# Side-chain replacements in a minibinder against a NusA N-terminal domain

The target is a bacterial protein containing the N-terminal domain of the transcription factor NusA. The site is mostly helical, with nonpolar side chains bordered by charged residues and loops. A 68-residue minibinder meets it through helices 1 and 3.

Target sequence: MNIDMAALHAIEADKGITVDVVVETIKSALLTAYRHTEGHEPDARIDIDRKTGVVKVIARQTDADGNLLHEWDDTPEGFGRIAATTARQVILQRLRDAENEKTYGEFAAHEATSSPE

Starting binder sequence: SSEAEAIIAFIQIFIKLLLDDSSPKTYSKVMAKMNAFRRKVKKEGKVTEKEIEEFLDEVIKELKKEAQ

The predicted pose of the binder on its target:
């Protein structure tokens, strides 16, 4: 599972949306999708290699004192298909948040500030 | 506008990610839909939430057909 990192950098250069913001949105969507799988570990994160765009779900186990016992790749088989419905919900929610919270809209709207048009 | 184009570019990155394990037939079909949607938005200079929702529903339908 790969993100097209070259496309992300092109969008940042052309549209002003930062790579970090896009990556964090993708991580949030994929983590939500992972947590809907029947065998998910409660302590997991999404790892995205910023050079290659390779995506993994990294599950971890800690002891009662919070010490790390081990980590492993828990990426579900067919994760893209599993994540599709959650991706829809996250995309629509981010569009609404951009209008209300100005996370993405602030970057896209800055070009329109001070314009009389 | 640049806002509409930014939203479509973001959606395209997500769609390509969701296609990772897809068959060549499904990949081609979804990418044809994506390219048509992108051209429409570029021509109109705007896009509505309803149009995005309808497009994503079409993509999800194609991805679910591939489940075996």
């Amino acid at each position: 599972m790969n993100i097209d990192m070259a496309a992300l950098h092109a969008i940042e250069a052309d549209k002003g949306i930062t790579v970090d913001v896009v990556v964090e949105t993708i991580k949030s969507a994929l983590l939500t999708a992972y947590r809907h799988t029947e065998g998910h570990e409660p302590d997991a994160r999404i790892d995205i290699d910023r050079k290659t765009g390779v995506v993994k779900v990294i599950a971890r186990q800690t002891d009662a004192d919070g010490n790390l016992l081990h980590e492993w790749d828990d990426t579900p088989e067919g994760f893209g298909r599993i994540a599709a419905t959650t991706a829809r919900q996250v995309i629509l929610q981010r569009l609404r948040d951009a209008e209300n919270e100005k996370t993405y809209g602030e970057f896209a709207a800055h070009e329109a500030t001070s314009s009389p048009e | 506008s640049s806002e509409a184009e930014a939203i479509i570019a973001f959606i395209q990155i997500f769609i390509k990610l969701l296609l990772d394990d897809s068959s060549p037939k499904t990949y081609s079909k979804v990418m044809a839909k994506m390219n048509a949607f992108r051209r429409k938005v570029k021509k109109e200079g705007k896009v509505t939430e309803k149009e995005i929702e309808e497009f994503l529903d079409e993509v999800i339908k194609e991805l679910k057909k591939e489940a075996q």

All structures and outcomes here are computed predictions, and real binding may differ. Each variant is made from and compared with the baseline, the best design so far. Replacements are always in the binder.

## 1. Position 17

Changing leucine 17 to isoleucine leaves the ranking essentially unchanged. This helix 1 residue stays against target Met1 and Ile3 and exchanges Asn2 for Ile26, so the two nonpolar isomers appear to serve equally well. Leucine is retained.

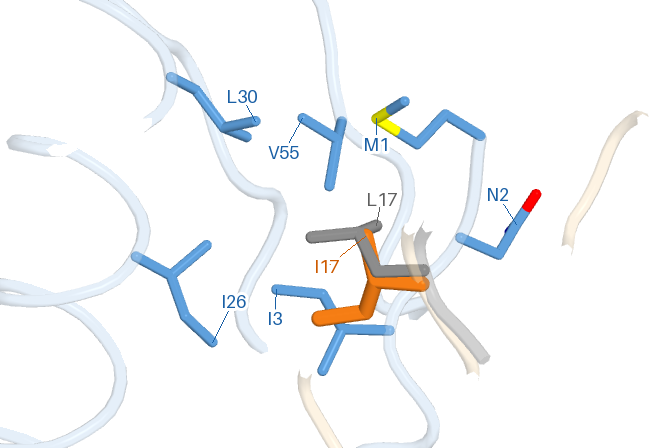
Leucine 17 to isoleucine near target Met1, Asn2, Ile3 and Ile26, with the old side chain gray, the new one orange and target residues blue. Only one of the repeated predictions is pictured each time, with dashes for its possible hydrogen bonds; the discussion ignores those that don't recur across predictions.

## 2. Position 6

Alanine 6 to glutamine, in helix 1, has little effect on predicted binding. Alanine rests against target Lys15 and Ile17, whereas glutamine hydrogen-bonds to the Lys15 backbone. The polar gain may simply offset the lost packing, and alanine stays.

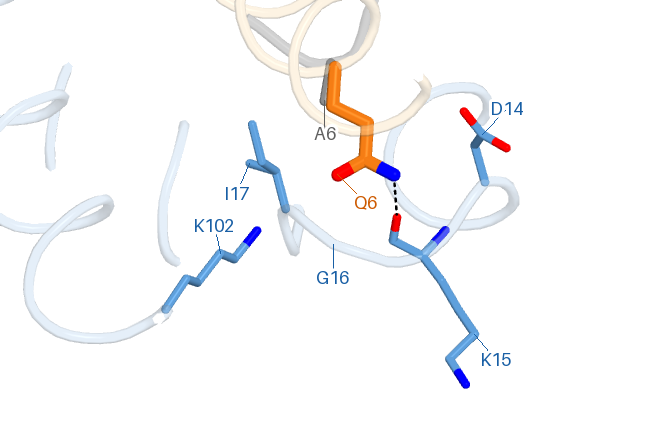
Alanine 6 to glutamine beside target Lys15 and Ile17.

## 3. Position 14

Replacing phenylalanine 14 with serine is predicted to impair binding severely. From helix 1, the ring reaches target Thr25, Ile26, Ala29, Ala87 and Ile91. The serine variant cannot be placed reliably on the target, probably because a small polar group leaves this hydrophobic pocket unfilled. The baseline stands.

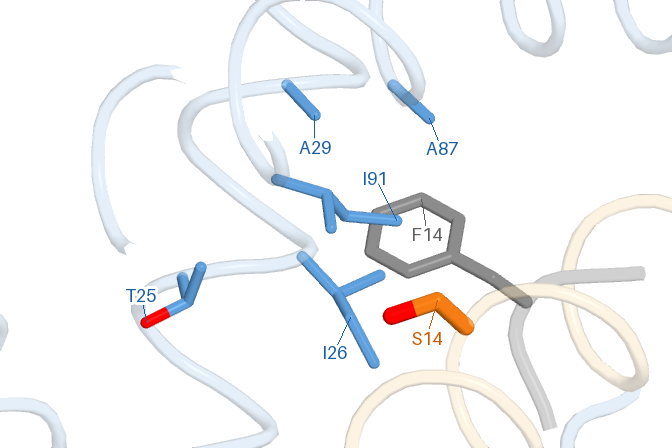
Phenylalanine 14 to serine among target Thr25, Ile26, Ala29, Ala87 and Ile91.

## 4. Position 56

With leucine 56 changed to phenylalanine, the design ranks about level with the baseline. Both side chains extend from helix 3 to target Arg88 and Ile91, and binder Ile52 now also touches target Leu92. The ring seems to fit here without advantage and is not adopted.

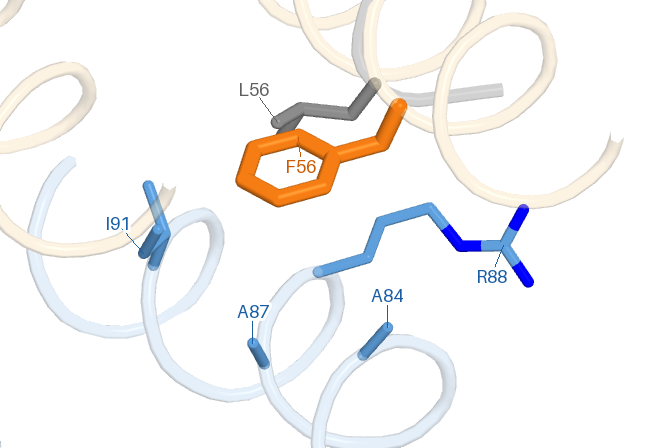
Leucine 56 to phenylalanine next to target Arg88 and Ile91.

## 5. Position 17

Leucine 17 to valine is predicted to improve binding. Valine keeps target Met1 and Ile3 but gives up Asn2, while binder Asp57 adds packing against target Arg88. A shorter side chain may let the binder settle more comfortably, although the contacts do not establish this. The variant becomes the baseline.

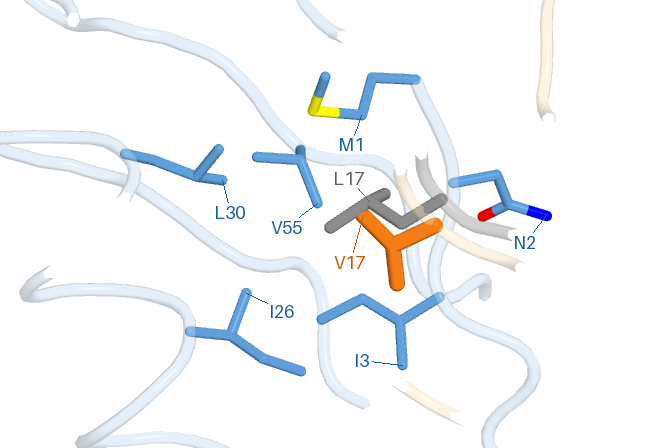
Leucine 17 to valine near target Met1, Asn2 and Ile3.

## 6. Position 49

The replacement of glutamate 49 with aspartate ranks far lower. Glutamate, in helix 3, lies against target Arg96 and forms a salt bridge with it. With aspartate, no dependable binding arrangement emerges. The shorter side chain may hold its charge in an unsuitable place, but that cannot be checked without a pose. Glutamate remains.

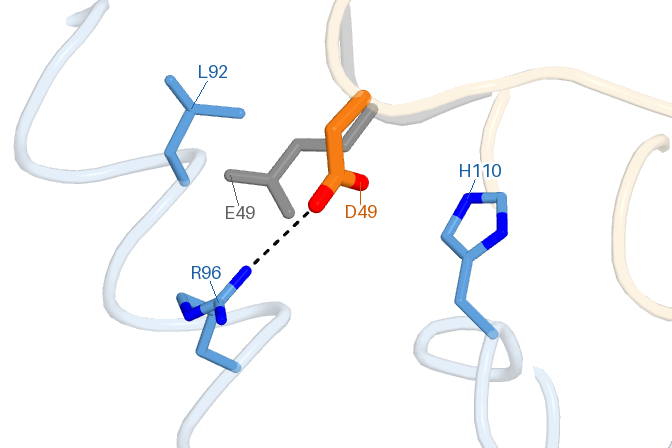
Glutamate 49 to aspartate near target Leu92 and Arg96.

## 7. Positions 14 and 56

Together, phenylalanine 14 to tyrosine and leucine 56 to methionine are predicted to impair binding greatly. Tyrosine keeps most of the pocket but loses target Thr25, and methionine loses target Leu92. Binder Leu18 also leaves target Gly80 and Ala87, and binder Asp20 loses its hydrogen bond to the target Met1 backbone. A hydroxyl may sit poorly in the nonpolar pocket, though neither replacement is tested alone. Both are dropped.

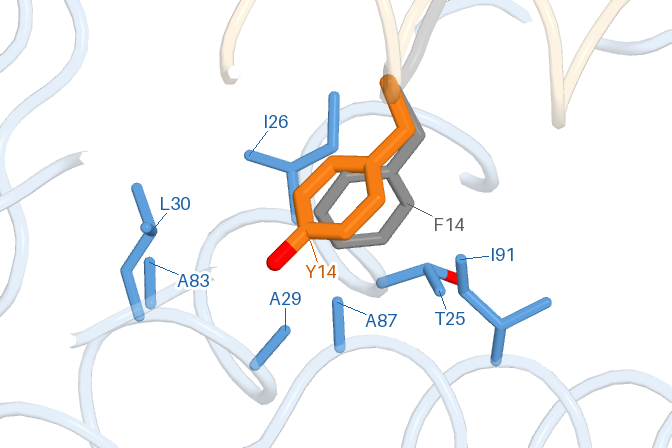
Phenylalanine 14 to tyrosine among target Thr25, Ile26, Ala29, Ala87 and Ile91.

## 8. Positions 3 and 14

Combining glutamate 3 to arginine with phenylalanine 14 to isoleucine gives a design that ranks higher. Early in helix 1, a salt bridge to target Lys102 gives way to arginine packing against target Tyr104. Isoleucine touches only target Thr25 and Ile91, yet keeps position 14 hydrophobic. Binder Asp20 gains a hydrogen bond to the target Asn2 backbone, and binder Glu53 switches its salt bridge from target Arg88 to Arg96. The credit cannot be divided, and both replacements are carried forward.

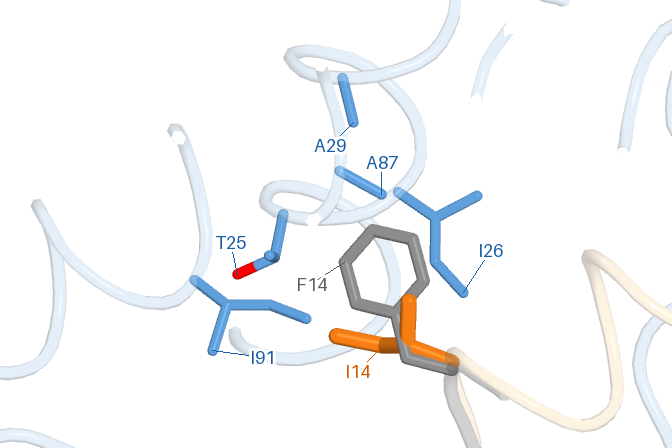
Phenylalanine 14 to isoleucine with target Thr25, Ile26, Ala29, Ala87 and Ile91.

## 9. Position 54

Glutamate 54 to lysine makes no appreciable difference to the ranking. Neither side chain at this helix 3 position has a persistent contact with the target, which probably explains why reversing the charge is tolerated. The baseline is unchanged.

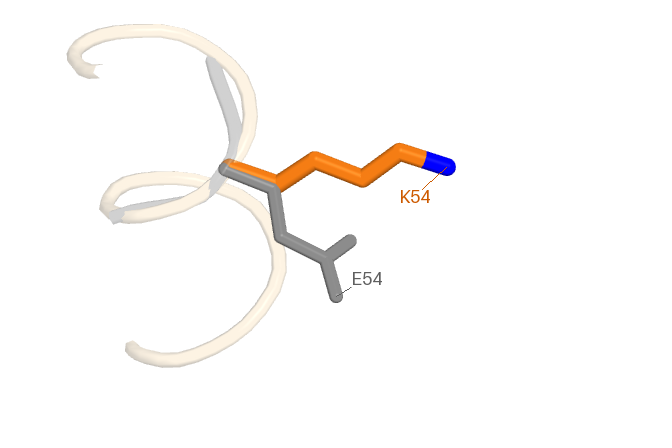
Glutamate 54 to lysine, with no target residue close enough to be drawn.

## 10. Position 53

Shortening glutamate 53 to aspartate is predicted to impair binding. This helix 3 residue still touches target Leu92, but its salt bridge moves from target Arg96 to Arg88. A carboxylate held closer to the helix may be less well placed between these arginines, so conserving charge is not enough. Glutamate is kept.

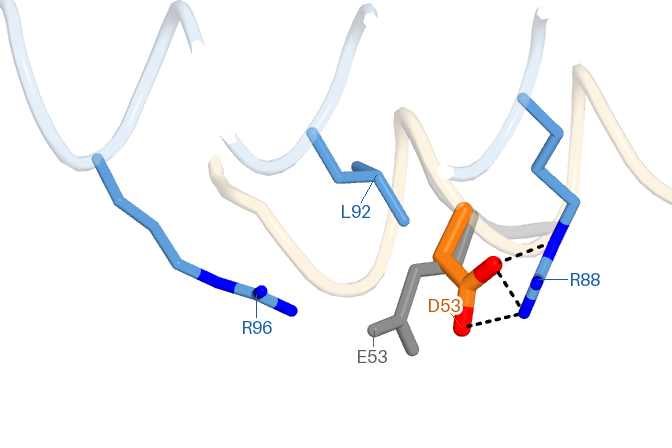
Glutamate 53 to aspartate near target Arg88, Leu92 and Arg96.

## 11. Position 17

A variant changing valine 17 to asparagine ranks much like the baseline. Asparagine keeps target Ile3, loses Met1 and hydrogen-bonds to the target Asp4 backbone, while nearby helix 1 contacts are both gained and lost. A compact polar residue seems acceptable here, perhaps because it finds a backbone partner. Valine stays.

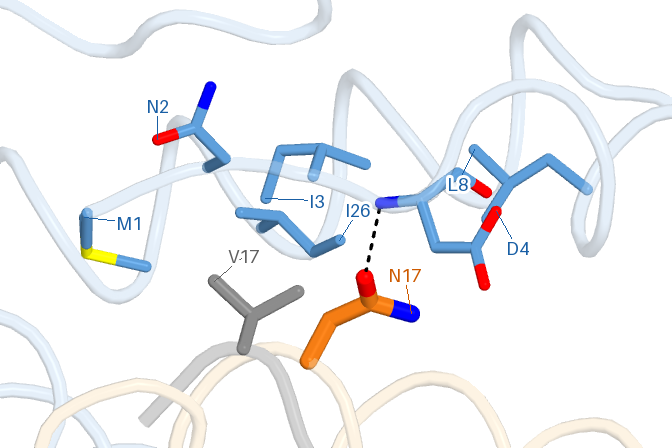
Valine 17 to asparagine beside target Met1, Ile3 and Asp4.

## 12. Position 60

Isoleucine 60 to valine ranks higher. The smaller helix 3 residue retains target Ala84 and Arg88 and adds Thr85. Binder Leu63 now reaches target Ala84, and binder Glu53 pairs with target Arg88 in place of Arg96. Removing a methyl group plausibly lets this end of the helix lie closer to the target. Valine enters the baseline.

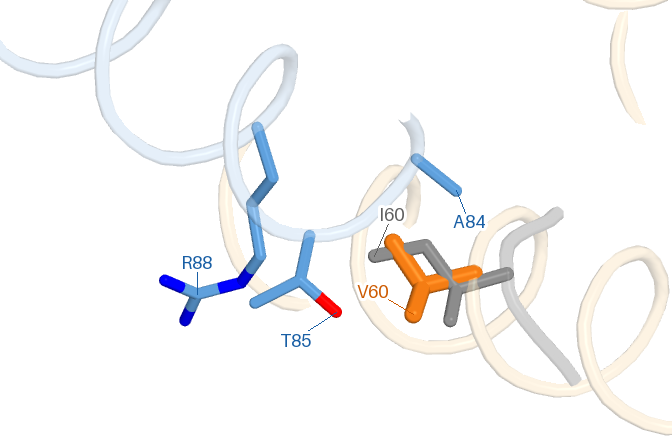
Isoleucine 60 to valine against target Ala84, Thr85 and Arg88.

## 13. Position 57

Predicted binding is greatly impaired by changing aspartate 57 to leucine. Aspartate forms a salt bridge from helix 3 to target Arg88, and the variant has no trustworthy pose. Leucine cannot pair with the arginine's charge, which suggests that this bridge helps to position the helix. Aspartate is retained.

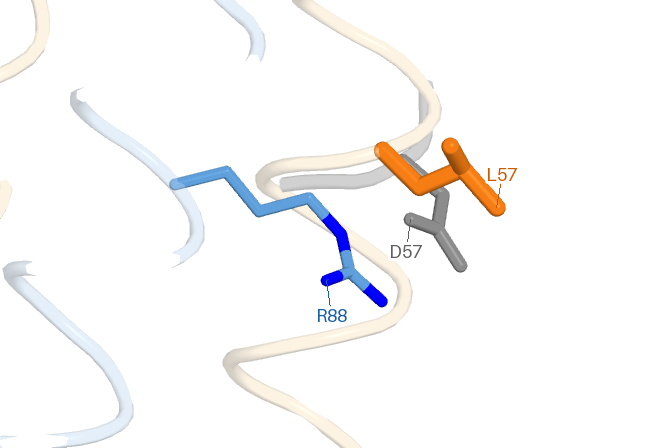
Aspartate 57 to leucine near target Arg88, with the variant laid onto the earlier design's pose.

## 14. Positions 9 and 56

Alanine 9 to valine, together with leucine 56 to phenylalanine, ranks far lower. Valine, in helix 1, touches target Ile11 as alanine does, while phenylalanine loses target Leu92. Binder Phe10, Ile11 and Ile14 lose target Ile17, Ile91 and Thr25, respectively, despite some gains elsewhere. Phenylalanine alone is neutral in variant 4, which casts suspicion on the added bulk at position 9, but the baseline has since changed. Neither replacement is kept.

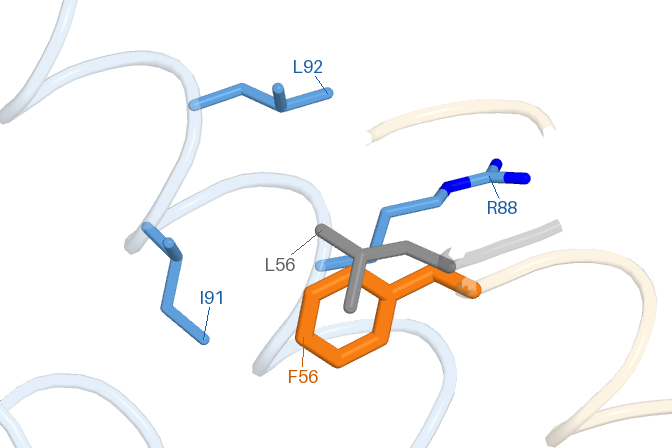
Leucine 56 to phenylalanine near target Arg88, Ile91 and Leu92.

## 15. Position 7

Exchanging isoleucine 7 for leucine is predicted to impair binding. Both isomers pack from helix 1 against target Leu95, so the contacts do not explain the loss. Their different branching may affect how closely they fit. Isoleucine remains.

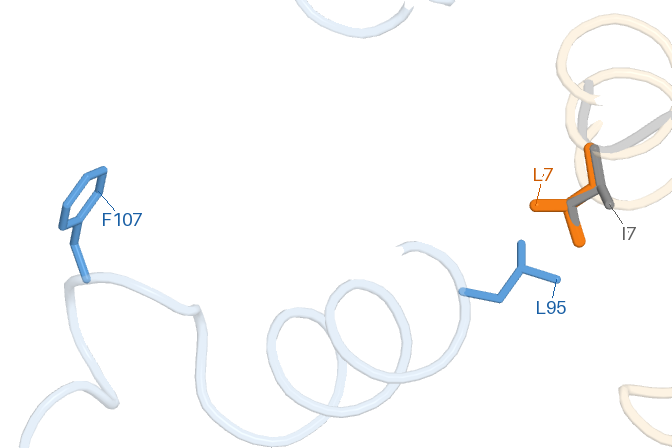
Isoleucine 7 to leucine beside target Leu95 and Phe107.

## 16. Position 13

Isoleucine 13 to proline is predicted to improve binding. Proline touches the same target residues, Leu8, Ile11 and Val22, but its neighbors shift. Binder Ala9 moves from target Ile11 to Lys15, binder Phe10 moves from target Ile17 to Val21, and binder Ile14 gains target Ile26. Proline lacks a backbone amide hydrogen and usually disturbs helices, so a small bend in helix 1 may account for the better fit. This variant is the new baseline.

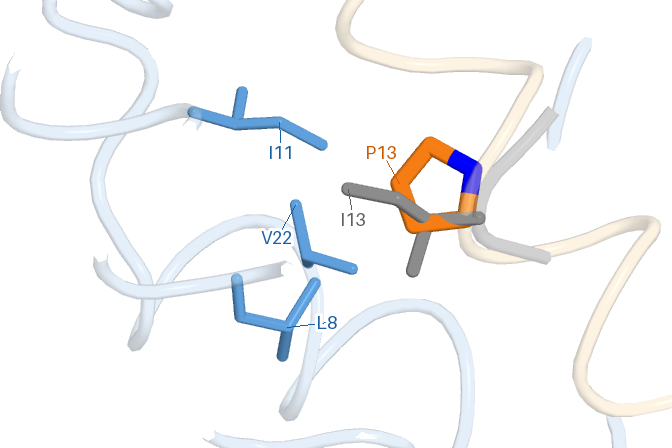
Isoleucine 13 to proline against target Leu8, Ile11 and Val22.

## 17. Position 49

Glutamate 49 to leucine leaves predicted binding about the same. The salt bridge to target Arg96 disappears, and leucine packs against target Leu95 instead. Binder Phe10 also shifts from target Ile91 and Phe107 toward Ile17 and Val22. The bridge is thus dispensable in this design, perhaps because leucine supplies nonpolar packing that the aspartate of variant 6 cannot. Glutamate stays.

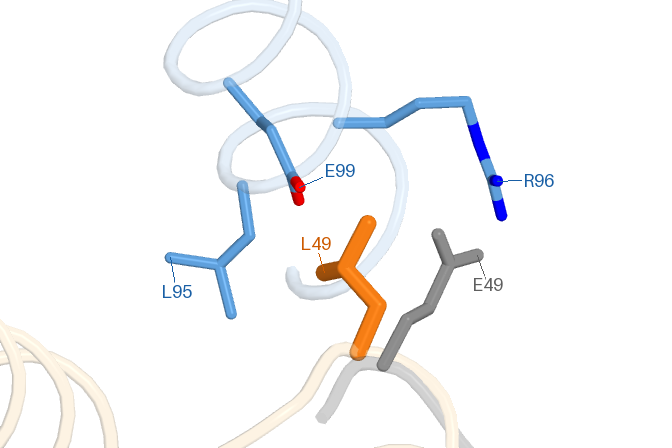
Glutamate 49 to leucine near target Leu95, Arg96 and Glu99.

## 18. Positions 63 and 64

Leucine 63 to isoleucine and lysine 64 to glutamate jointly rank level with the baseline. Late in helix 3, isoleucine keeps target Ala84 and adds Arg81, while glutamate hydrogen-bonds to target Thr85 just as lysine does. The preserved contacts may explain the tolerance. Neither replacement is adopted.

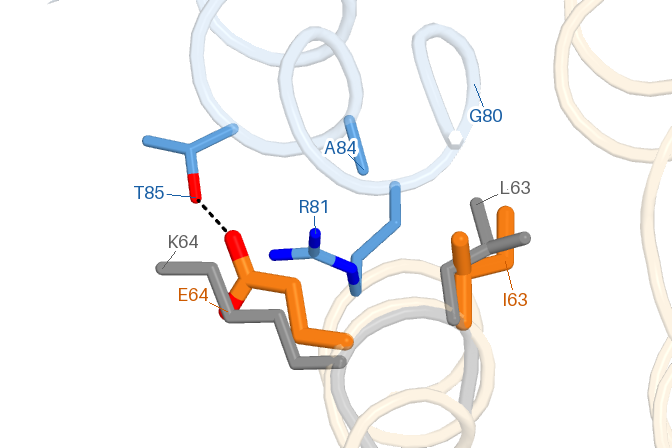
Leucine 63 to isoleucine and lysine 64 to glutamate near target Arg81, Ala84 and Thr85.

## 19. Position 53

The ranking holds steady when glutamate 53 is changed to serine. Glutamate, again paired with target Arg96 in this baseline, gives way to a hydroxyl that hydrogen-bonds to target Arg88, and contact with target Leu92 persists. Binder Arg3 leaves target Tyr104 and approaches the like charge of Lys102. Position 53 apparently needs no charge, so the aspartate result more likely reflects a misplaced carboxylate than a lost bridge. The baseline is retained.

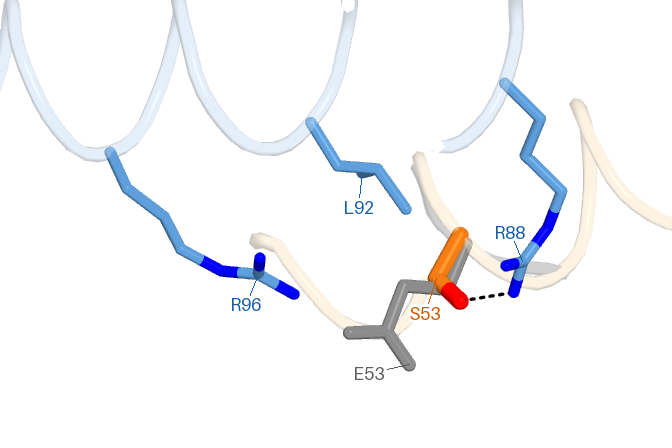
Glutamate 53 to serine near target Arg88, Leu92 and Arg96.

## The final design and what the target favors

The best design is variant 16, which ranks far higher than the start and has a confidently predicted interface. It carries glutamate 3 to arginine, isoleucine 13 to proline, phenylalanine 14 to isoleucine, leucine 17 to valine and isoleucine 60 to valine.

Final binder sequence: SSRAEAIIAFIQPIIKVLLDDSSPKTYSKVMAKMNAFRRKVKKEGKVTEKEIEEFLDEVVKELKKEAQ

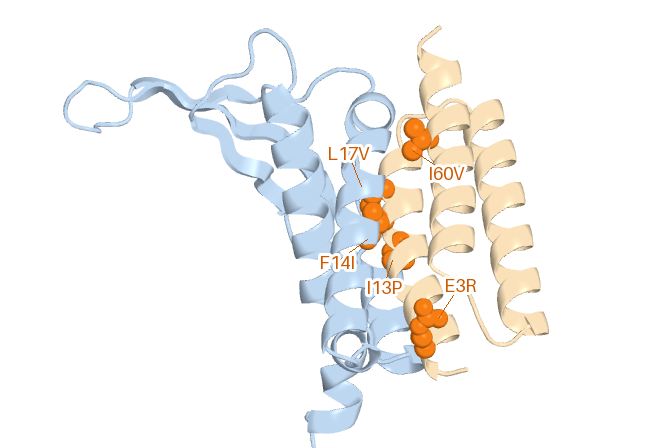
The final complex, with the target pale blue, the binder pale orange and side chains that differ from the start as orange spheres.

Along helix 1, the predictions favor a hydrophobic face of modest bulk. Binder Ile7, Phe10, Ile11 and Ile14 cover the patch around target Thr25, Ile91 and Leu95. Position 14 appears to need a substantial nonpolar side chain, though not necessarily a ring. Proline suits position 13, against target Leu8, Ile11 and Val22, and a compact valine or asparagine suits position 17, beside target Ile3. At the edge, binder Arg3 pairs with target Glu99 and rests on Tyr104, although its contribution is never isolated.

Along helix 3, the predictions favor aspartate at position 57 for target Arg88, with nonpolar Leu56 and a small Val60 packing beside it. Binder glutamates 49 and 53 pair with target Arg96, but leucine at 49 or serine at 53 does about as well.

The predictions argue against serine at binder position 14, leucine at 7 or 57, and aspartate at 49 or 53. Tyrosine 14 with methionine 56, and valine 9 with phenylalanine 56, are also disfavored as pairs. Even a conservative replacement can be costly, so side-chain length and shape appear to matter here as much as chemical class.